The surface this binder covers has two main parts: a short helix, loop and strand with exposed hydrophobic side chains, and an extended C-terminal tail. Both belong to the target, a DUF1543 domain-containing protein from Bdellovibrionota. Every structure and binding outcome here comes from prediction, and none is measured.

The target sequence is: MLKLYNVHCGFYDKTVTGGLFEGHTNILVVADSFADAKNKIKGKSEFKRLKMHIDGIQEIDTVDGYAISLKEQPALANTTVLKRQKYGSTKAETLTFKD

The starting design, a minibinder of 94 residues, is: GPSWYLEVIGTAEIDSKKLRRAYERFVRLMDEREEKGLADLPFSPELLEAFRELRDAFKEEKRRAREEGDEDLARLKVRISGPRGNVQYTKLLD

The predicted pose of the binder on its target:
């Protein structure tokens, strides 16, 4: 039975931060098991290209009293993020120096 | 406003001109990058150099603090973070 998995991935992107900062991202996959989810994420071209590592995998079953069900839509073959809200920093901390 | 930010863990007041200059240069370059609309591009060579100088100055100051028993400074940590698309970039200086 297919289930929804959230895979938390980390990587060091030499082109963005010279490899000095760690990048983190979450990638959703549909899979039969934790092992299947792990194999599917490792097969993704971006995961390979960025030499990502898996920090964690979550099987998402229920949220706030709602069961998650999957409906197959073959015409929507690629994972897409259709809407995104961007949030800026609300308050930045600073180092304090003696005058 | 800028999308990058610092998180400061601890309450030390720093008495180091070298660290102050490295920090102020790094902050200026990060803010200029945001202002020029370049936040989605890779760090420039100049920005990478500024970060390395900050990192190294912070390390030096932390080593001095531990040797001299300045516990507040010895415990100070700084996390530098910024989102770009679906990725959160972060670096902890400790």
């Amino acid at each position: 039975m297919l289930k929804l998995y959230n895979v938390h991935c980390g990587f060091y992107d030499k082109t963005v931060t010279g490899g000095l900062f760690e990048g983190h991202t979450n990638i959703l996959v549909v899979a039969d098991s934790f092992a299947d989810a792990k194999n599917k994420i490792k097969g993704k071209s971006e995961f390979k290209r960025l030499k990502m590592h898996i920090d964690g995998i979550q099987e998402i079953d229920t949220v706030d009293g709602y069961a998650i069900s999957l409906k197959e839509q073959p015409a929507l073959a690629n994972t897409t993020v259709l809407k995104r809200q961007k949030y800026g920093s609300t308050k930045a901390e600073t180092l304090t120096f003696k005058d | 406003g800028p999308s990058w930010y610092l998180e400061v863990i601890g309450t030390a007041e720093i008495d180091s001109k070298k660290l102050r200059r490295a920090y102020e240069r790094f902050v200026r370059l990060m803010d200029e990058r945001e202002e020029k609309g370049l936040a989605d591009l890779p760090f420039s060579p100049e920005l990478l150099e500024a970060f390395r100088e900050l990192r190294d100055a912070f390390k030096e100051e932390k080593r001095r603090a531990r040797e001299e028993g300045d516990e507040d400074l010895a415990r100070l940590k700084v996390r530098i973070s910024g989102p770009r698309g679906n990725v959160q970039y972060t670096k902890l200086l400790d």

In the starting model, the binder's third strand pairs with the target strand from E22 to T25, and several binder side chains gather around target F21. The binder's first strand, the loop after it and its first helix hold the tail around target L95 and F97. Each round mutates the running best, initially this design, and is compared with it.

## Round 1

How is the predicted favourability of binding affected by V to F at position 8 with E to Q at position 13? It goes down.

Binder V8, on the first strand, lies against target E93 and L95, while binder E13 rests on target T96, F97 and K98. A phenyl ring may crowd the tail, but the variant cannot be placed reliably, and either mutation could be responsible.

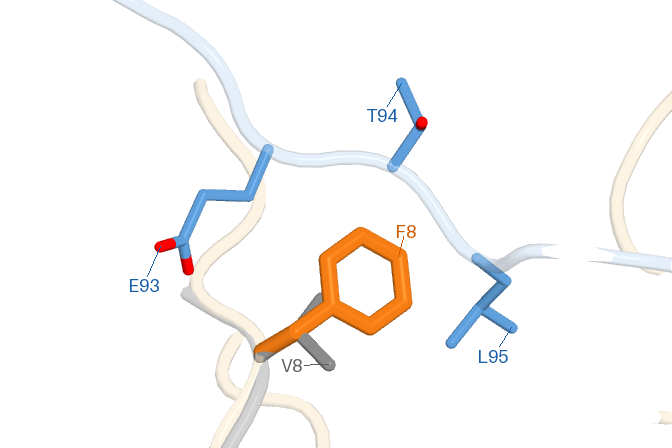
V to F at position 8 is overlaid on the earlier pose, with the old side chain gray, the new one orange and target E93, T94 and L95 blue. Dashes in these pictures mark polar contacts in a single prediction; only those that persist from model to model count as bonds in the text.

## Round 2

Is a variant with P to S at position 2, E to Q at position 13 and F to W at position 51 expected to keep, gain or lose binding? It is likely to lose a great deal.

Binder P2 only grazes target S89, whereas F51, on the second helix, sits against target L20 and F21. Tryptophan may be too large there, and glutamine removes a negative charge beside target K98.

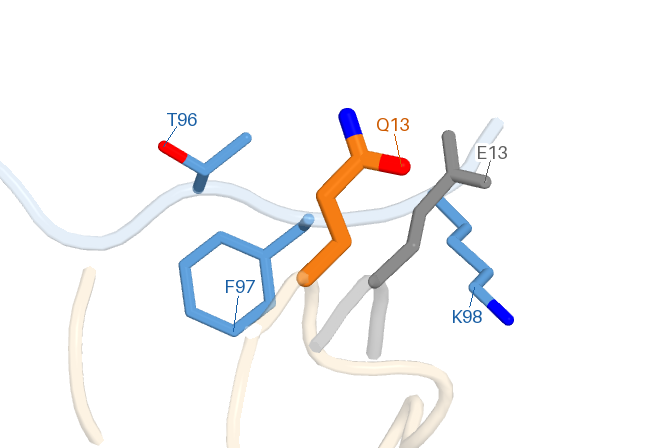
E to Q at position 13 appears with target T96, F97 and K98.

## Round 3

With L to V at position 6 and T to V at position 90, would you predict a stronger or weaker binder? Weaker.

Binder L6 and T90 make backbone hydrogen bonds with target E93 and E22, respectively. Valine can make those too, so the old contacts do not explain the loss.

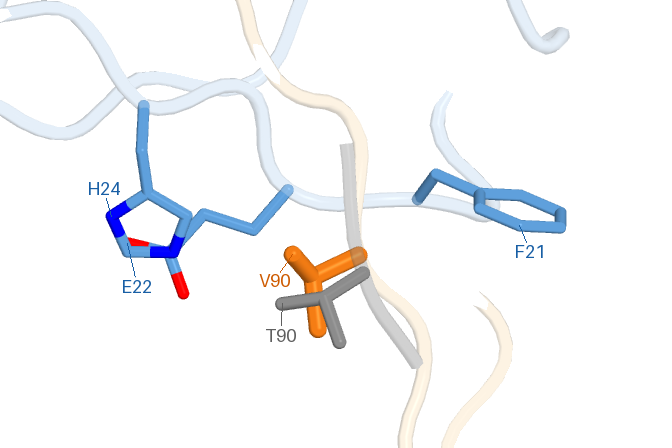
T to V at position 90 appears with target F21, E22 and H24.

## Round 4

Would E to P at position 7 and Y to R at position 23 tighten or loosen the modelled grip? Loosen it, sharply.

Binder Y23, on the first helix, covers target L95 and F97 and hydrogen bonds to the L95 backbone. Arginine brings charge to that greasy patch. Binder E7 hardly meets the target, but proline could distort its strand.

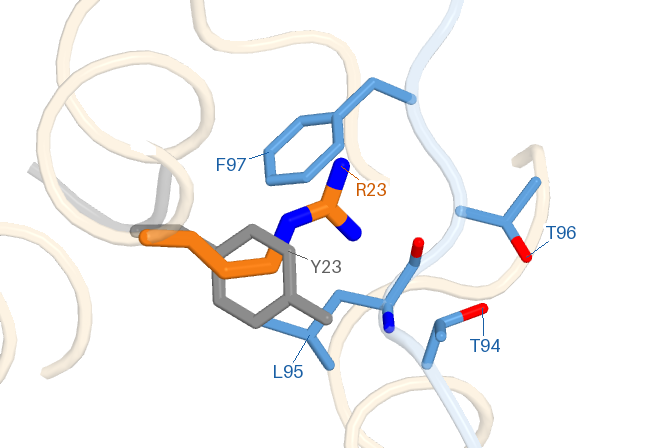
Y to R at position 23 is overlaid on the earlier pose beside target T94 through F97.

## Round 5

Is F to D at position 51 with V to G at position 87 a gain-of-affinity change? No, it greatly reduces predicted affinity.

Aspartate puts a charge where binder F51 meets target L20 and F21. Glycine removes the third-strand side chain that touches target F11 and G23. Both plausibly cost hydrophobic burial.

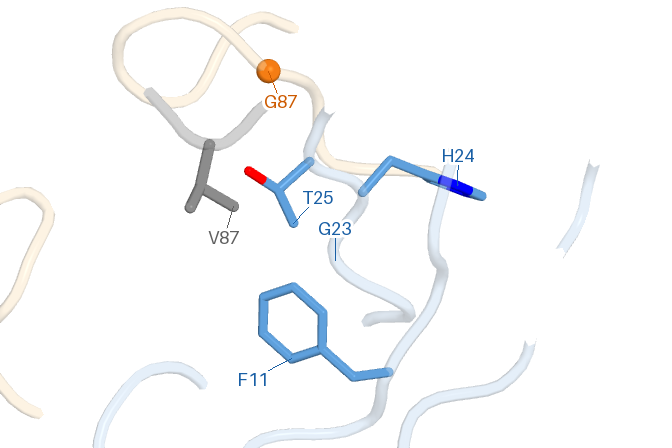
V to G at position 87 appears with target F11, G23, H24 and T25.

## Round 6

What happens to the computed favourability of binding with Y to R at position 23 and V to F at position 78? It falls steeply.

Binder Y23 and second-strand V78 both touch target L95. A second large loss involving arginine casts suspicion on it, although the bulkier F78 could also disturb the tail.

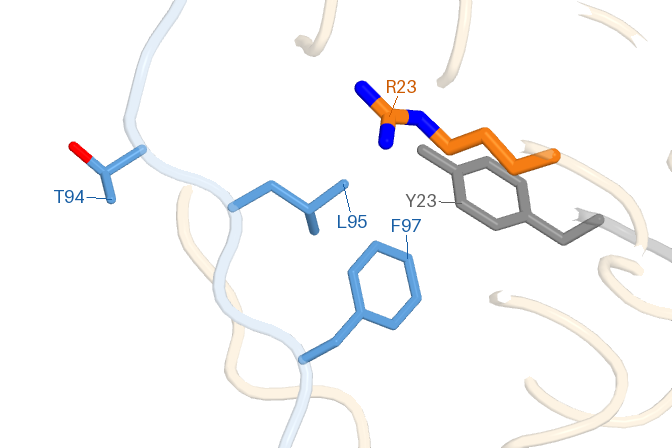
Y to R at position 23 appears with target T94, L95 and F97.

## Round 7

Should P to A at position 2 with E to L at position 13 keep, gain or lose binding? A large loss is predicted.

Leucine cannot offer target K98 the opposite charge that the binder's loop residue E13 does. Every E13 replacement so far accompanies a loss, which suggests the charge helps, though none is tested alone.

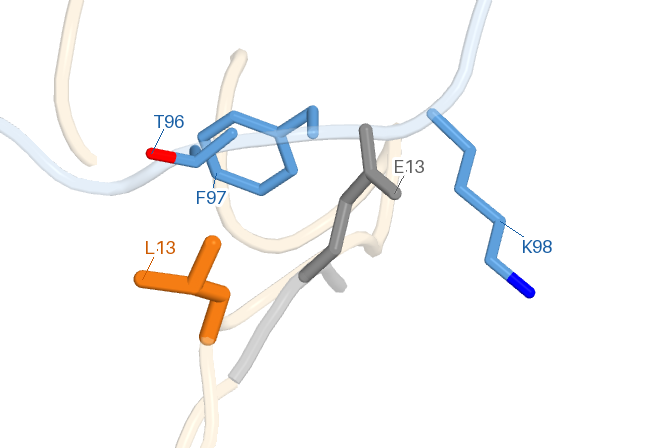
E to L at position 13 is overlaid on the earlier pose beside target T96, F97 and K98.

## Round 8

Would L to I at position 6 and F to Q at position 51 make a stronger or weaker binder? Much weaker, by prediction.

Isoleucine could preserve the backbone bond to target E93, but glutamine is a polar substitute for the ring against target L20 and F21. Larger, charged and polar replacements of binder F51 all accompany large losses, suggesting phenylalanine fits well.

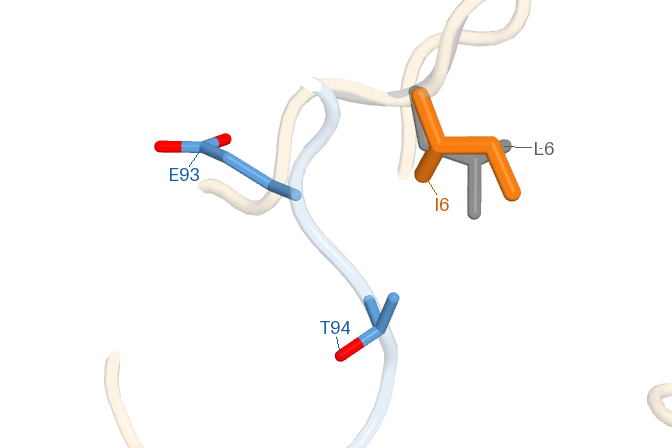
L to I at position 6 is overlaid on the earlier pose beside target E93 and T94.

## Round 9

Do S to F at position 16, V to I at position 87 and T to F at position 90 tighten or loosen the predicted grip? They loosen it considerably.

Binder S16 just brushes target F97. Binder V87 and T90 lie along the strand pairing, by target G23 and E22, where extra bulk might hold the backbones apart.

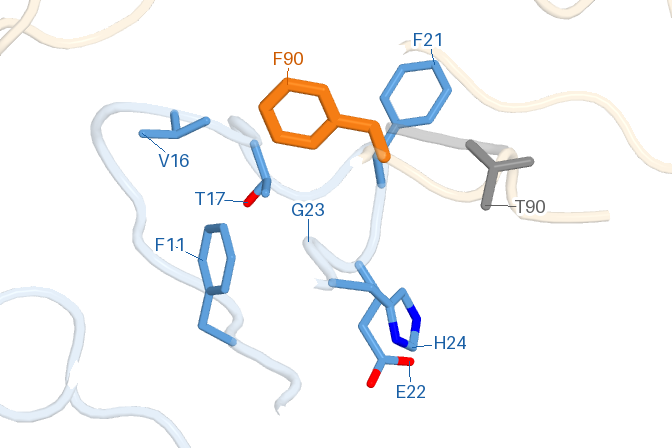
T to F at position 90 appears with target residues including F21, E22 and H24.

## Round 10

Does R to W at position 20 with Y to L at position 23 raise affinity? No, predicted affinity drops.

Binder R20 leans on target F97, hydrogen bonds to the K98 backbone and forms a salt bridge with D99. Tryptophan cannot make that bridge, and leucine lacks the hydroxyl that binder Y23 offers target L95. Either loss may matter.

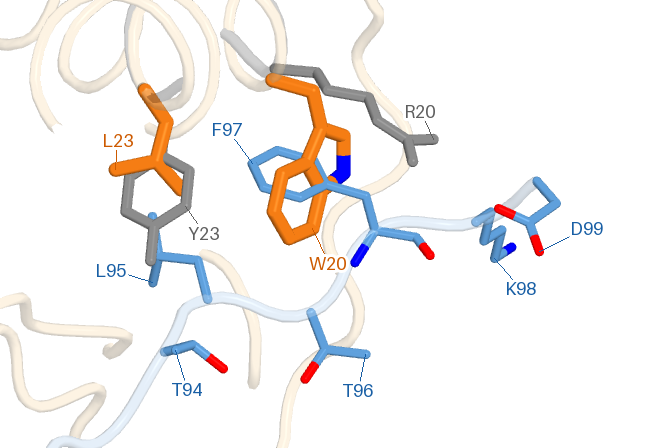
R to W at position 20 and Y to L at position 23 are overlaid on the earlier pose beside target T94 through D99.

## Round 11

How does the modelled favourability of binding respond to L to Q at position 6 and K to F at position 91? It goes down.

Binder K91, on the third strand, touches target F21. Another aromatic ring might seem a natural partner, but there may be no room for it. Glutamine near target E93 could also contribute.

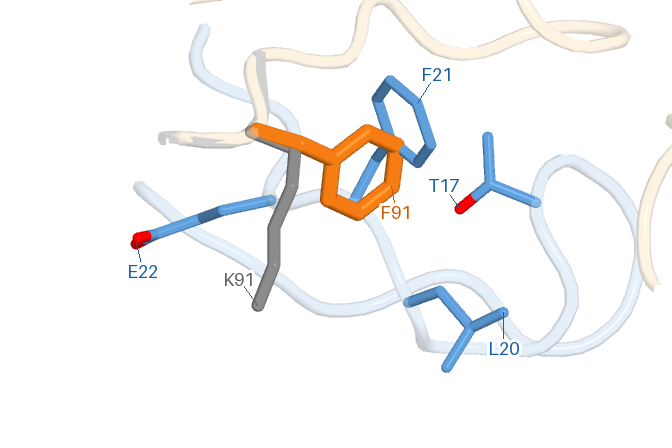
K to F at position 91 is overlaid on the earlier pose beside target T17, L20, F21 and E22.

## Round 12

Is binding expected to be kept, gained or lost with L to V at position 6, I to V at position 14 and K to Y at position 91? Likely lost, by a wide margin.

Binder I14 nestles against target L95 and F97 while its backbone bonds to T96 and K98. Valine may fill that space less well, and position 91 again receives a large ring.

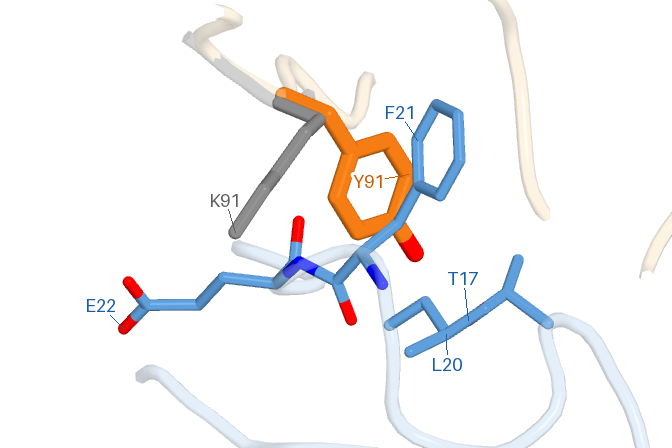
K to Y at position 91 is overlaid on the earlier pose beside target T17, L20, F21 and E22.

## Round 13

Given S to G at position 16, F to Y at position 43 and V to A at position 87, would you expect a stronger or weaker binder? The prediction is weaker.

The binder's loop residue F43 contacts target T17 and F21, where an added hydroxyl may be awkward to bury. Alanine also offers target F11 less surface. No variant so far yields a dependable bound structure, so these explanations are inferences, and the starting design remains the running best.

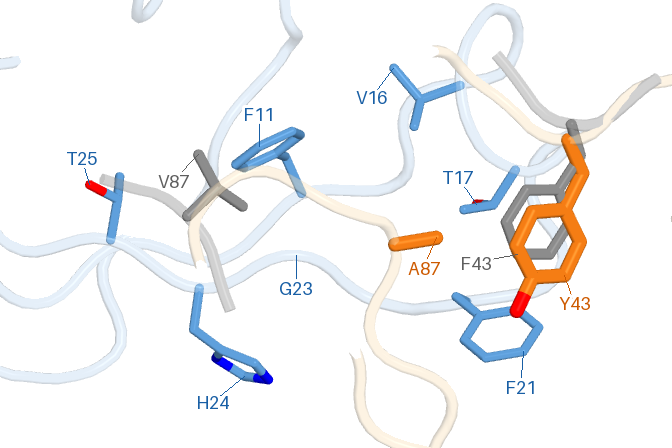
F to Y at position 43 and V to A at position 87 are overlaid on the earlier pose near target F11, T17, F21 and G23.

## Round 14

Would T to K at position 11 and G to F at position 82 tighten or loosen the computed grip? Tighten it, greatly.

Binder G82, on the second strand, has no lasting target contact, whereas F82 reaches target V16, T17 and F21. The ring probably fills a gap in the hydrophobic cluster. Position 11 makes no steady contact with either side chain, though an indirect role remains possible.

Elsewhere, binder P2 gains a backbone bond to target S89, while binder L48 and Y89 lose touch with target G18 and T17, respectively. Both mutations enter the running best.

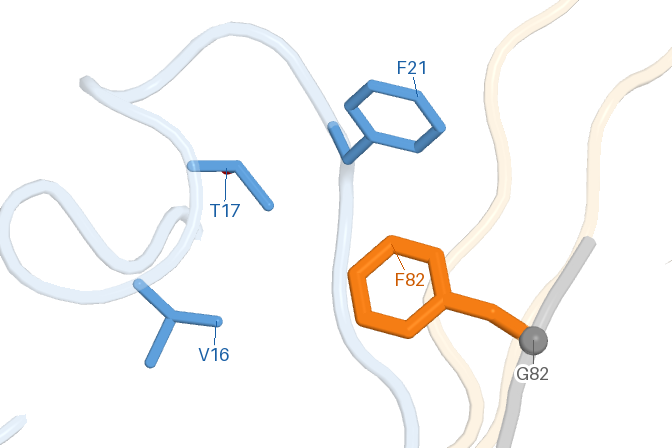
G to F at position 82 appears with target V16, T17 and F21.

## Round 15

Do I to L at position 9, K to A at position 91 and L to I at position 92 improve affinity? No, predicted affinity is about unchanged.

Binder positions 9 and 92 have no steady target contact before or after. A91 still touches target F21, so lysine's length and charge seem dispensable. Binder L6 picks up target T94 as binder V78 lets go of target L95. The mutations are not kept.

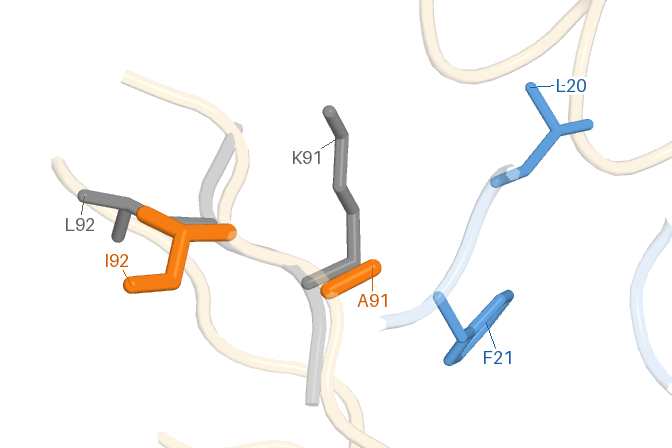
K to A at position 91 and L to I at position 92 appear with target L20 and F21.

## Round 16

How is the predicted favourability of binding affected by L to F at position 6 and E to Q at position 7? It is essentially unaffected.

Binder F6 keeps the backbone bond to target E93 and adds contact with L95, but binder V78 loses its own contact there, perhaps an even trade. Position 7 still only skims target E93. The running best stays as it is.

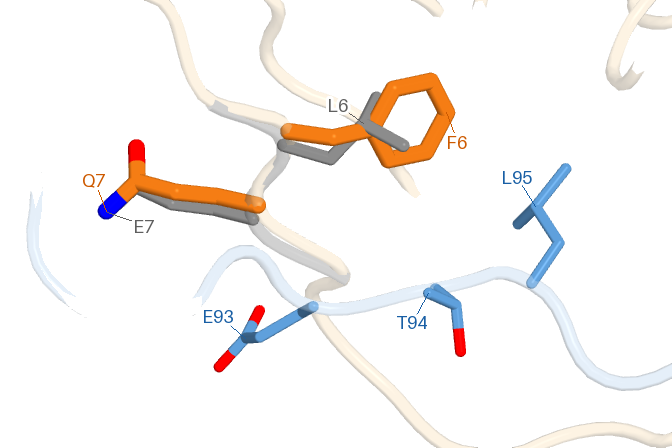
L to F at position 6 and E to Q at position 7 appear with target E93, T94 and L95.

## Round 17

Should R to H at position 20 with F to M at position 43 keep, gain or lose binding? It is predicted to keep it.

Binder H20 stays against target F97 without the salt bridge to D99. Binder M43 retains the backbone bond to target V16 and the contact with F21, but gives up T17, which binder Y89 now touches. The bridge and the phenyl ring thus appear replaceable in this setting. Neither mutation is carried forward.

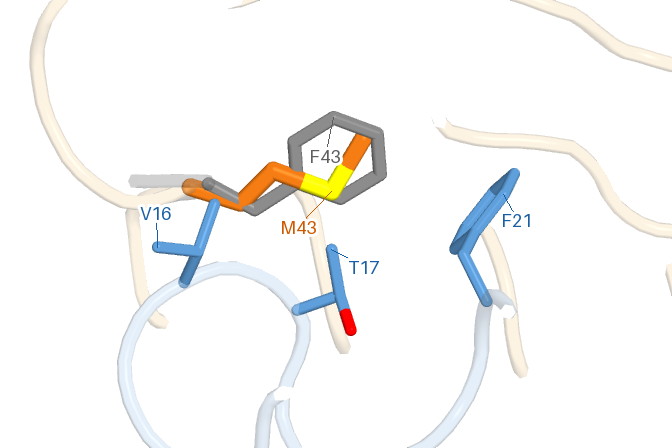
F to M at position 43 appears with target V16, T17 and F21.

## Round 18

With A to S at position 39, L to I at position 48 and K to A at position 91, would you call the result a stronger or weaker binder? Stronger, as modelled.

Binder I48, on the second helix, meets target T17 as leucine does, A91 keeps target F21, and loop position 39 still has no steady contact. Binder F82 even slips off target V16. The contacts do not explain the gain, and no single mutation can claim it. All three join the running best.

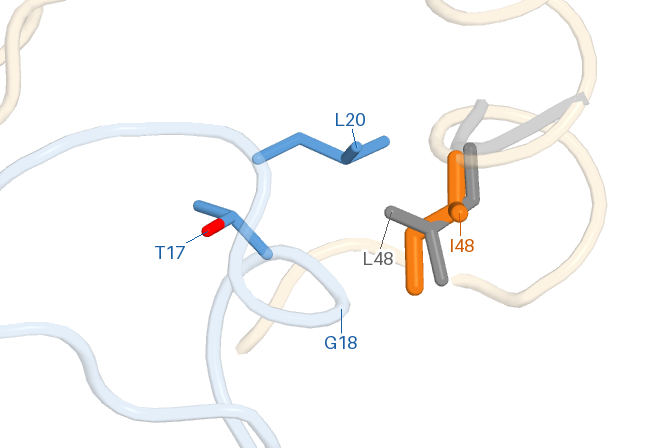
L to I at position 48 appears with target T17, G18 and L20.

## What the target wants

The overall best design combines the mutations of rounds 14 and 18, and is predicted to bind far better than the start, with a confidently modelled interface.

Its sequence is: GPSWYLEVIGKAEIDSKKLRRAYERFVRLMDEREEKGLSDLPFSPELIEAFRELRDAFKEEKRRAREEGDEDLARLKVRISFPRGNVQYTALLD

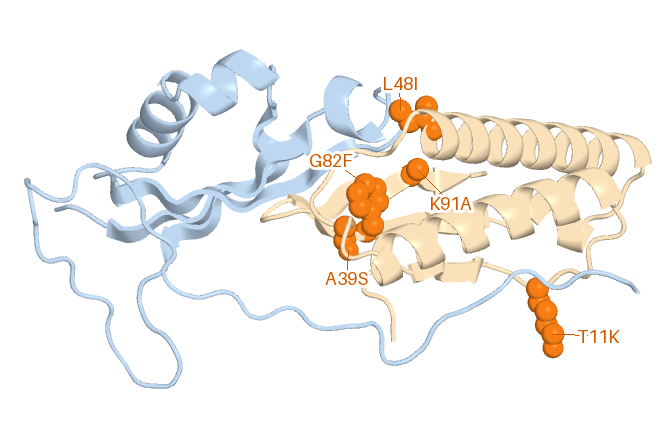
The final complex shows the target in pale blue, the binder in pale orange and the side chains that differ from the start as orange spheres.

The predictions favor a well-filled hydrophobic cluster around target T17, L20 and F21, built from binder F43, I48, F51, I80 and F82. Phenylalanine looks preferable at positions 51 and 82, methionine appears tolerable at 43, and alanine suffices at 91. Alongside, binder Q88 and T90 pair through their backbones with target H24 and E22, while the medium-sized V87 covers target F11.

Along the tail, the models favor binder I14 and Y23 against target L95 and F97, combining nonpolar surface with hydrogen bonds to the target backbone, and glutamate at binder position 13 beside target K98. Binder R20 also covers target F97, though its salt bridge seems optional.

Since every mutation comes in company, the cautions are tentative. The predictions argue against charged, polar or larger side chains at binder position 51, arginine at 23, aromatic rings at 91, resizing V87 and proline in the first strand. They favor preserving the existing packing and adding hydrophobic bulk where space lies open beside it.